# Side-chain edits to a nanobody against a Nitunavirus SRCR domain-containing protein

The target was an SRCR domain-containing protein from Nitunavirus, possibly a single domain of it.

Target sequence: MDKLKEIEIIKVAMFNYLTNQEETLRLLQESGKDASGLIEWRRDTADVYSKVCEKYWNLKWQRDEESEEDTV

Starting nanobody, numbered sequentially along the chain: QVQLQESGGGLVQAGESLRLSCAASGGTFSIAAMGWFRQAPGKEREFVASIRWFGDDTYAMDFVKGRFTISRDNSKNTLYLQMNSLKPEDTAVYYCAASSGSRLSRREEDYNYWGQGTQVTVSS

Predicted starting complex, target first:
């Protein structure tokens, strides 16, 4: 499996994880339960997601340029 | 492919508020940051504010600080711009934009996906 595909799989998994956490966080806050631990964990997870996205973006730019040159 | 659709524009009086929405669909897992731009009649499109799609980091121009607040709801794939204390000079078409990179940028070329825009008109 090439590196761009591996990073894409990780990125998609984290996207889905973070999206589901948003709903969990909303439910905790609406019920008046303490959400402070989840808020902090989510903040750290979002920072990791940002790093994965930058790696994906850099590799995709590099892949697209190589593919365009090969086509021309 | 990510598609962006803005809504919430309209005609308001100076000093009033509006909330813009931007619904994202298709391939939304590609989004790492989103932002708002605006284009006034006869002027170039200008950056307003941006936010990381996950996390709390934001970047906004000085001319809107204190009046405009960018936010998002990840579970609804929606970006918001709360515009308070509107002035006639805020009259513009407002565009939603998204980037697959996580950097908060004011440059148009760093945004991969764009909406069609929503008109905001502020009368005195």
């Amino acid at each position: 499996m090439d590196k761009l595909k591996e990073i894409e799989i990780i990125k998609v998994a984290m996207f889905n994880y973070l999206t589901n956490q948003e709903e969990t966080l909303r439910l905790l806050q609406e019920s008046g339960k303490d959400a402070s631990g989840l808020i902090e964990w989510r903040r750290d997870t979002a920072d990791v997601y940002s790093k994965v996205c930058e790696k994906y973006w850099n590799l995709k730019w590099q892949r697209d340029e190589e593919s365009e040159e090969d086509t021309v | 492919q990510v598609q962006l659709q803005e809504s919430g524009g309209g005609l308001v009086q100076a000093g009033e508020s509006l909330r813009l929405s931007c619904a994202a669909s298709g391939g939304t897992f590609s989004i790492a940051a989103m932002g708002w731009f605006r284009q006034a009649p006869g002027k170039e499109r200008e950056f307003v504010a941006s936010i990381r799609w996950f996390g709390d980091d934001t970047y906004a121009m000085d001319f809107v600080k204190g009046r405009f607040t960018i936010s998002r709801d990840n579970s609804k794939n929606t970006l918001y711009l709360q515009m308070n204390s509107l002035k006639p000079e805020d009259t513009a078409v407002y565009y939603c934009a998204a980037s697959s990179g996580s950097r908060l940028s004011r440059r148009e070329e760093d945004y991969n996906y764009w909406g069609q825009g929503t008109q905001v008109t502020v009368s005195s």

All structures and outcomes described here were computed predictions, and no binding was measured.

## Serine 30 to glutamate

Binder Ser30, in CDR1, only grazed target Lys11. The mutant came out ahead of the starting design in the prediction and became the parent. Glu30 hydrogen-bonded to target Lys11 through the backbone, lay against and hydrogen-bonded to Tyr56, and formed a salt bridge with Lys60. The longer, acidic side chain probably reached partners that serine could not.

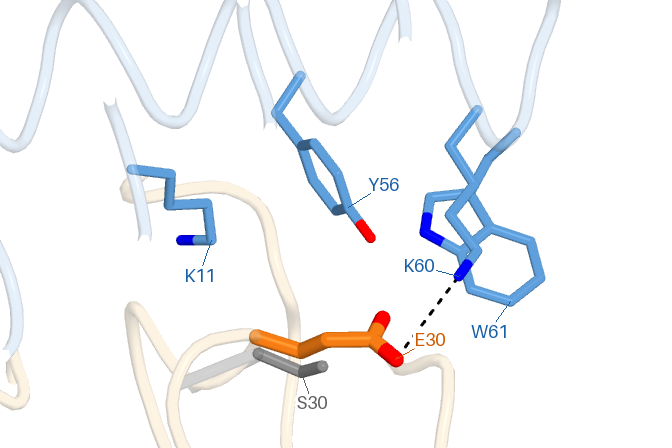
Serine 30 to glutamate near target Lys11, Tyr56 and Lys60, with the old side chain gray, the new one orange and target residues blue. The close-ups each come from a single predicted structure, whose polar contacts are dashed; the discussion ignores those that don't recur across predictions.

## Phenylalanine 54 to tyrosine

In CDR2, binder Phe54 rested against target Phe15, Leu18 and Tyr49. The prediction put the mutant behind the parent. Tyr54 kept those contacts and hydrogen-bonded to target Thr19, but binder Trp53 left target Phe15, and binder Glu30 and Ile31 lost backbone hydrogen bonds. Accommodating the hydroxyl may have displaced these neighbors.

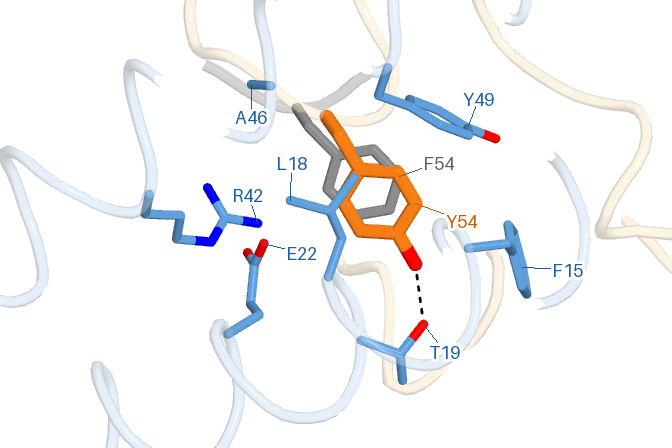
Phenylalanine 54 to tyrosine, with target Phe15, Leu18, Thr19 and Tyr49.

## Arginine 103 to tyrosine

Binder Arg103, in CDR3, made a backbone hydrogen bond to target Glu54. This mutant fell behind in the prediction. Tyr103 found no lasting partner, and binder Glu30 lost its hold on target Tyr56. A flexible, positive side chain probably suited the acidic neighbor better than a neutral ring did.

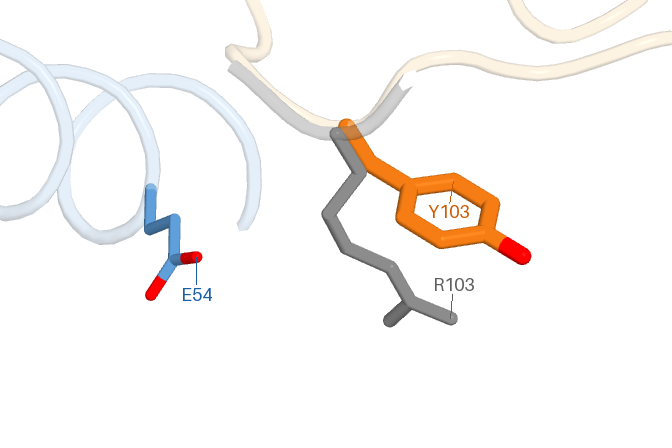
Arginine 103 to tyrosine, with target Glu54.

## Glutamate 30 to tyrosine

Binder Glu30 contacted target Lys11, Tyr56 and Lys60. With tyrosine there, the design came out behind, and its modelled pose shifted. Tyr30 kept the backbone bond to Lys11 but traded Tyr56 and Lys60 for target Glu8, while binder Phe29 lost contact with Glu8 and Lys11. Length alone therefore seemed insufficient to explain glutamate's advantage.

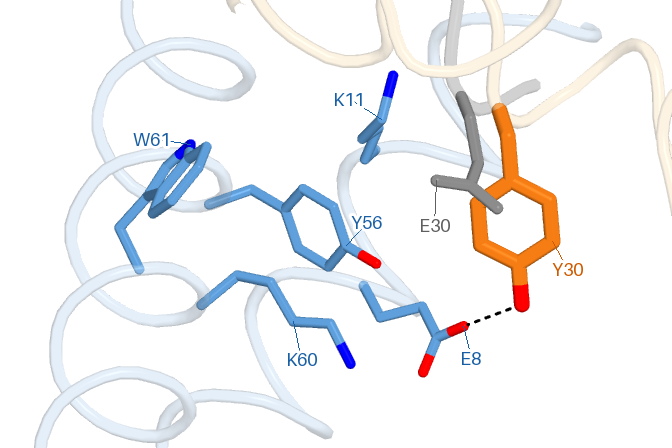
Glutamate 30 to tyrosine, with target Glu8, Lys11, Tyr56 and Lys60.

## Tyrosine 113 to asparagine

Binder Tyr113, at the end of CDR3, lay against target Trp61. The mutant trailed the parent in the prediction. Asn113 made no persistent contact, and binder Phe29 lost its interactions with target Glu8 and Tyr49 and its packing against Lys11. A small amide was probably a poor substitute for an aromatic surface beside tryptophan.

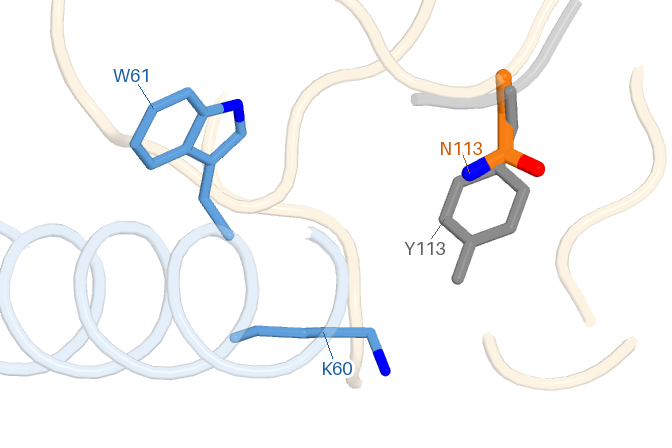
Tyrosine 113 to asparagine, with target Lys60 and Trp61.

## Tyrosine 111 to isoleucine

Binder Tyr111, in CDR3, had no consistent contact with the target. The mutant came out behind, and the prediction could not place it reliably on the target. Interface contacts did not explain this, although the tyrosine may have supported the shape of the loop.

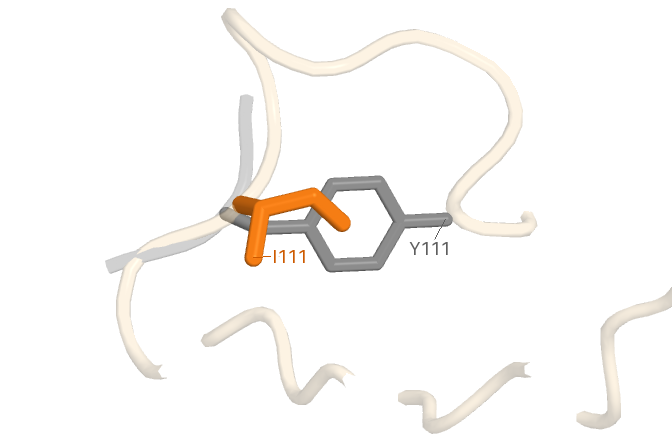
Tyrosine 111 to isoleucine, with no target residue near enough to be drawn.

## Phenylalanine 29 to tryptophan

Binder Phe29, in CDR1, nestled among target Glu8, Lys11, Val12, Phe15 and Tyr56, with backbone hydrogen bonds to Lys11 and Tyr49. The prediction placed the mutant ahead, and it became the parent. Trp29 kept the same neighbors, although the bond to Lys11 disappeared, as did binder Tyr113's contact with target Trp61. The larger ring probably filled this site between helices more completely.

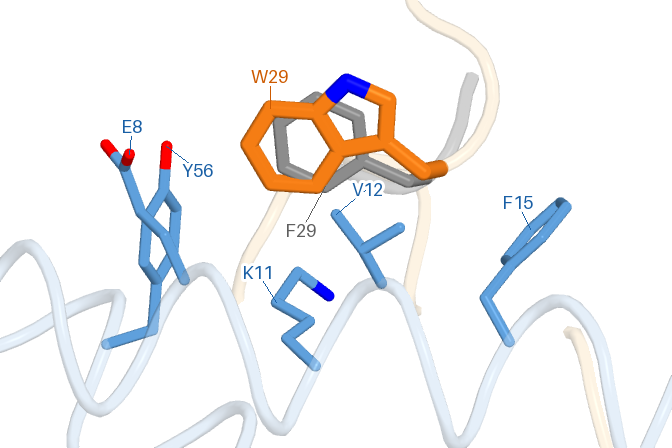
Phenylalanine 29 to tryptophan, with target Glu8, Lys11, Val12, Phe15 and Tyr56.

## Alanine 32 to proline

Binder Ala32, in CDR1, sat against target Cys53. The proline mutant finished far behind in the prediction and had no dependable modelled pose. Proline restricts the backbone and removes its amide hydrogen, so it may have distorted the loop carrying binder Trp29 and Glu30.

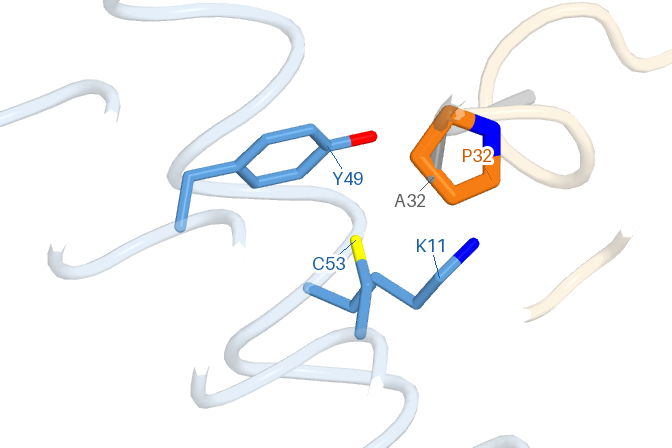
Alanine 32 to proline, with target Lys11, Tyr49 and Cys53.

## Asparagine 112 to aspartate

In CDR3, binder Asn112 touched target Trp61. The mutant came out about level with the parent and was not kept. Asp112 preserved the contact and added a hydrogen bond to Trp61. The similar shape probably sufficed, and the cost of partly burying a charge may have offset the new bond.

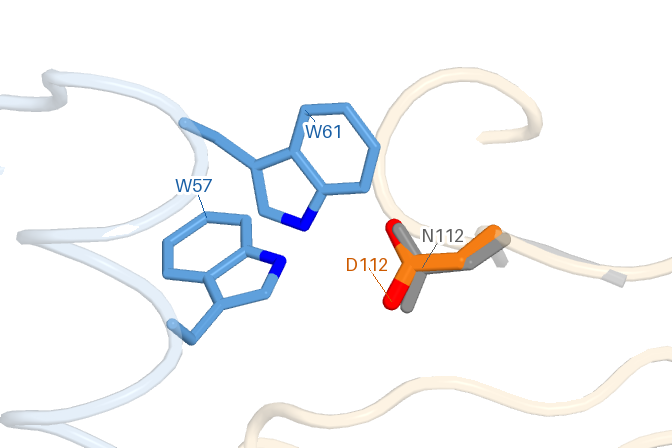
Asparagine 112 to aspartate, with target Trp57 and Trp61.

## Glycine 101 to serine

Binder Gly101, in CDR3, only brushed target Cys53, Glu54 and Trp57. This mutant moved ahead in the prediction and was carried forward as the parent. Ser101 hydrogen-bonded to Glu54 and leaned against Trp57, while binder Ser102 and Arg103 each gave up a hydrogen bond to Glu54. Binder Asp56 also gained a salt bridge with target Arg42. Serine probably filled a small gap and may have steadied the loop.

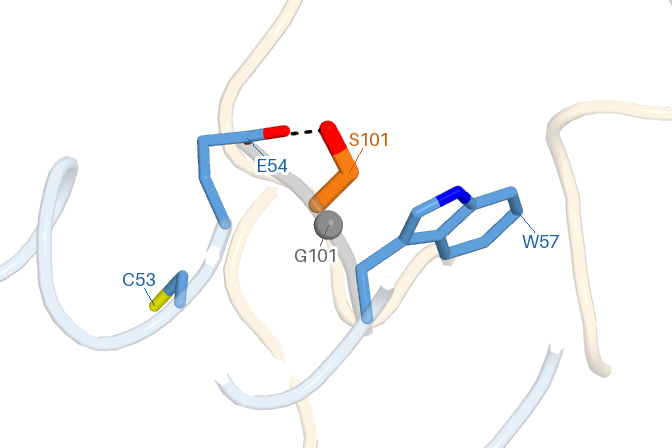
Glycine 101 to serine, with target Cys53, Glu54 and Trp57.

## Phenylalanine 54 to tryptophan

In the new parent, binder Phe54 contacted target Phe15, Leu18, Thr19, Glu22 and Tyr49. Tryptophan left the design behind in the prediction. Trp54 touched the same residues, but binder Trp53, Ile31 and Asp56 lost their links to target Phe15, Tyr49 and Arg42, respectively. As with tyrosine, a side chain larger than phenylalanine seemed to be accommodated at its neighbors' expense.

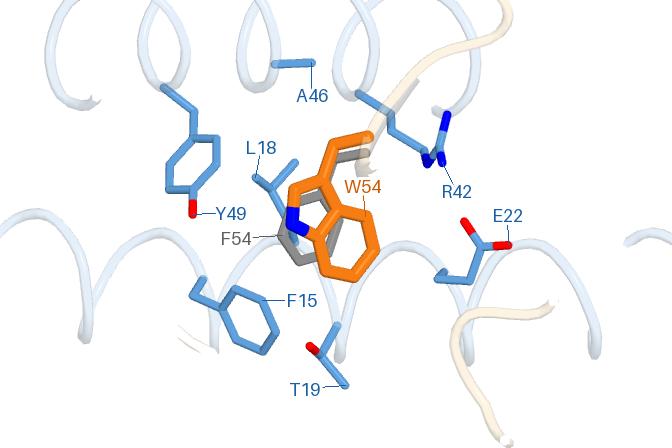
Phenylalanine 54 to tryptophan, with target Phe15, Leu18, Thr19, Glu22 and Tyr49.

## Serine 100 to asparagine

Binder Ser100, in CDR3, lay against target Tyr56 and hydrogen-bonded to Trp61. The mutant came out behind. Asn100 contacted target Tyr56 and Trp57 but lacked the bond to Trp61. Binder Glu30 no longer rested against Tyr56, although it regained a salt bridge with target Lys60. The larger amide probably fitted less well among the aromatic rings.

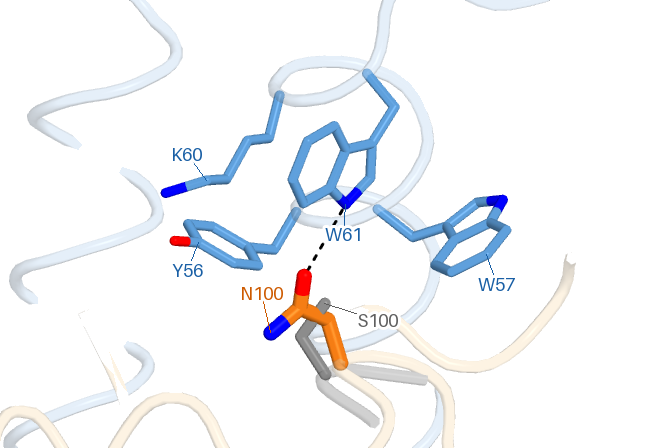
Serine 100 to asparagine, with target Tyr56, Trp57 and Trp61.

## Tryptophan 29 to leucine

Binder Trp29 occupied the site formed by target Glu8, Lys11, Val12, Phe15 and Tyr56. The leucine mutant dropped far behind, and the prediction did not settle on a trustworthy complex. Hydrophobicity alone appeared inadequate here, probably because leucine lacked the broad, flat surface of phenylalanine or tryptophan.

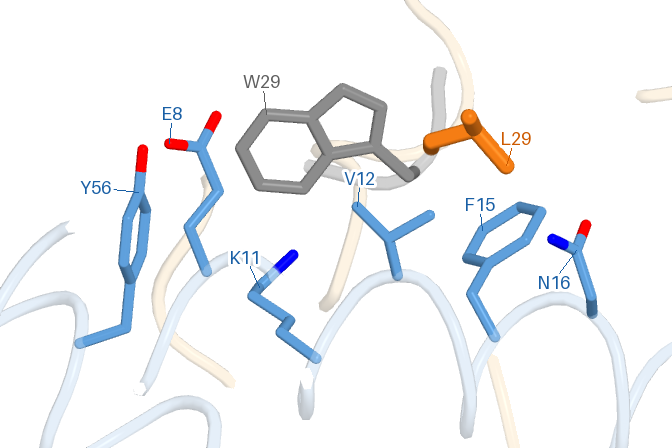
Tryptophan 29 to leucine, with target Glu8, Lys11, Val12, Phe15 and Tyr56.

## Serine 100 to arginine

The parent's Ser100 touched target Tyr56 and hydrogen-bonded to Trp61. The prediction put this mutant far behind. Arg100 contacted only target Trp57, binder Glu30 lost its backbone bond to target Lys11 and its packing against Tyr56, and binder Phe54 left target Thr19. Together with the asparagine result, this suggested that the position had little spare room. Positive charge near target Lys60 may have added to the cost.

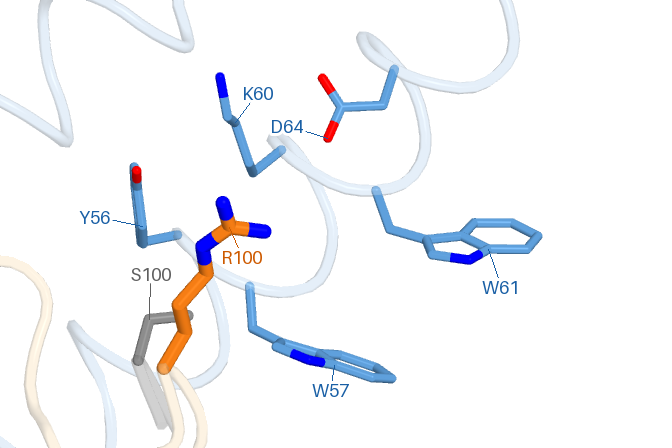
Serine 100 to arginine, with target Tyr56, Trp57, Lys60 and Trp61.

## Phenylalanine 54 to leucine

Binder Phe54 spanned target Phe15, Leu18, Thr19, Glu22 and Tyr49. The mutant roughly tied with the parent, which was retained. Leu54 gave up Thr19 and Glu22, kept the hydrophobic partners and made a backbone hydrogen bond to target Arg42. Polar contacts elsewhere were both gained and lost. An aromatic ring thus seemed dispensable at this position.

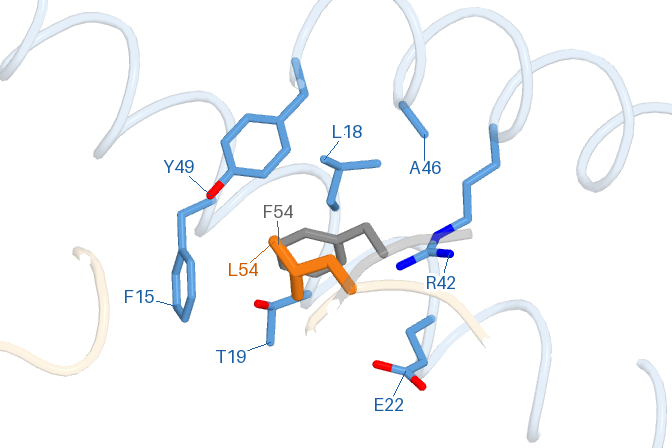
Phenylalanine 54 to leucine, with target Phe15, Leu18, Arg42 and Tyr49.

## Threonine 28 to glutamine

Binder Thr28, in CDR1, made only glancing contact with target Phe15. The predicted outcome was essentially unchanged, and the edit was not kept. Gln28 reached Phe15 more fully, and binder Ser102 regained a hydrogen bond to target Glu54. A polar side chain probably added little at a ring already contacted by binder Trp29, Trp53 and Phe54.

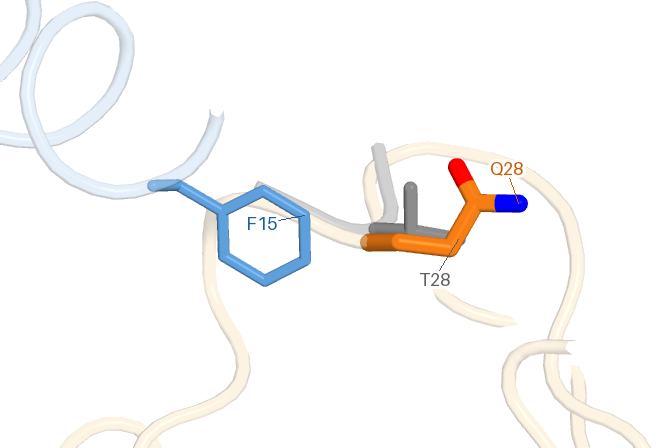
Threonine 28 to glutamine, with target Phe15.

## Phenylalanine 54 to methionine

Binder Phe54 again started against target Phe15, Leu18, Thr19, Glu22 and Tyr49. Methionine came out about even in the prediction and was not adopted. Like leucine, it held Phe15, Leu18 and Tyr49 without dislodging binder Trp53. Binder Ile31 lost its backbone bond to Tyr49 with every replacement of Phe54, so that loss could not explain why only the larger ones fell behind.

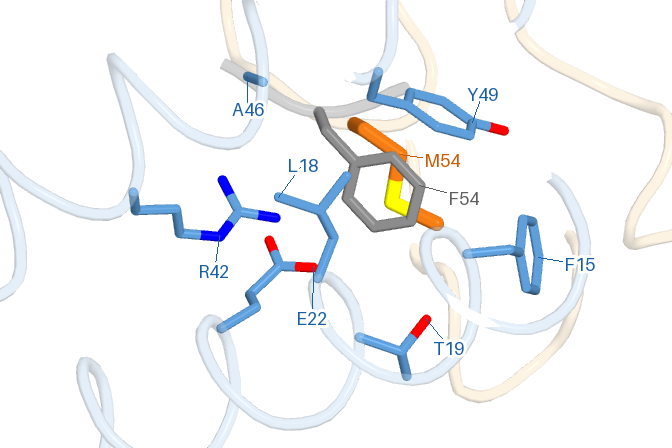
Phenylalanine 54 to methionine, with target Phe15, Leu18 and Tyr49.

## Tryptophan 29 to aspartate

The ring of binder Trp29 lay among target Glu8, Lys11, Val12, Phe15 and Tyr56. This mutant came out far behind the parent. Asp29 touched only Phe15, apart from a backbone hydrogen bond to Lys11, and binder Glu30 and Ile31 lost contacts with target Tyr56 and Tyr49. Like leucine, aspartate probably left the site underfilled, and it also brought negative charge near Glu8.

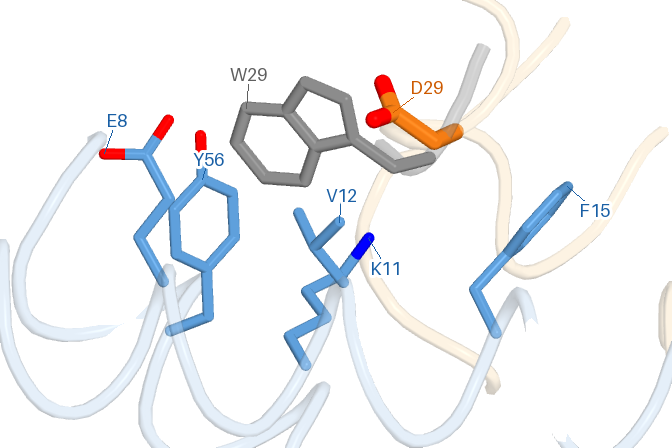
Tryptophan 29 to aspartate, with target Glu8, Lys11, Val12, Phe15 and Tyr56.

## Aspartate 110 to tryptophan

Binder Asp110, in CDR3, just skimmed target Trp57. The prediction scarcely separated the mutant from the parent, which stayed in place. Trp110 settled against Trp57, but this contact was probably too peripheral to matter.

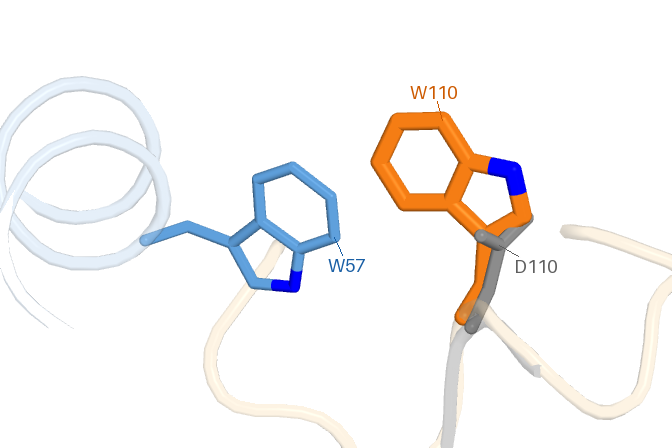
Aspartate 110 to tryptophan, with target Trp57.

## Final design

The best design combined serine 30 to glutamate, phenylalanine 29 to tryptophan and glycine 101 to serine. It came out far ahead of the starting design, with a confidently predicted interface.

Final sequence: QVQLQESGGGLVQAGESLRLSCAASGGTWEIAAMGWFRQAPGKEREFVASIRWFGDDTYAMDFVKGRFTISRDNSKNTLYLQMNSLKPEDTAVYYCAASSSSRLSRREEDYNYWGQGTQVTVSS

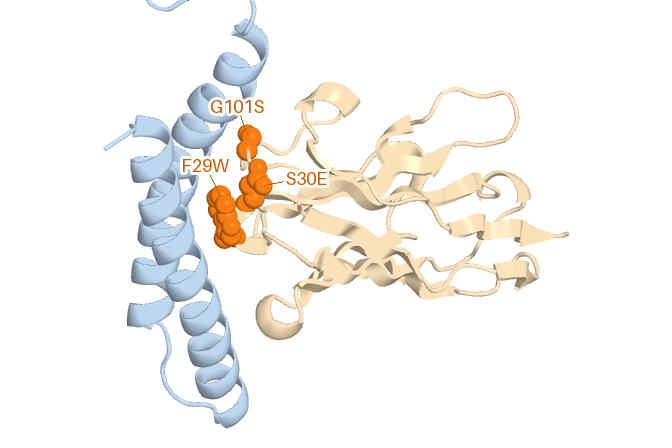
The final complex, with the target pale blue, the binder pale orange and side chains that differ from the start shown as orange spheres.

## What the predictions favored

On this largely helical surface, the predictions favored a large aromatic anchor at binder position 29, with tryptophan fitting best among target Glu8, Lys11, Val12, Phe15 and Tyr56. Glutamate was preferred at binder position 30, where it engaged target Tyr56; its salt bridge with Lys60 came and went. Binder position 54 suited a hydrophobic side chain no larger than phenylalanine, facing target Phe15, Leu18 and Tyr49.

In CDR3, small hydroxyl side chains were favored, with Ser100 beside target Tyr56 and Trp61, and Ser101 beside target Glu54 and Trp57. Binder Arg103 near target Glu54 and binder Tyr113 near target Trp61 both fared better than the replacements tried.

The predictions argued against smaller, nonaromatic residues at binder position 29, tyrosine at 30, proline at 32, larger rings at 54 and added bulk at 100. Binder Tyr111 was worth preserving despite lacking a lasting target contact, whereas extra contacts at binder positions 28, 110 and 112 brought no clear predicted gain.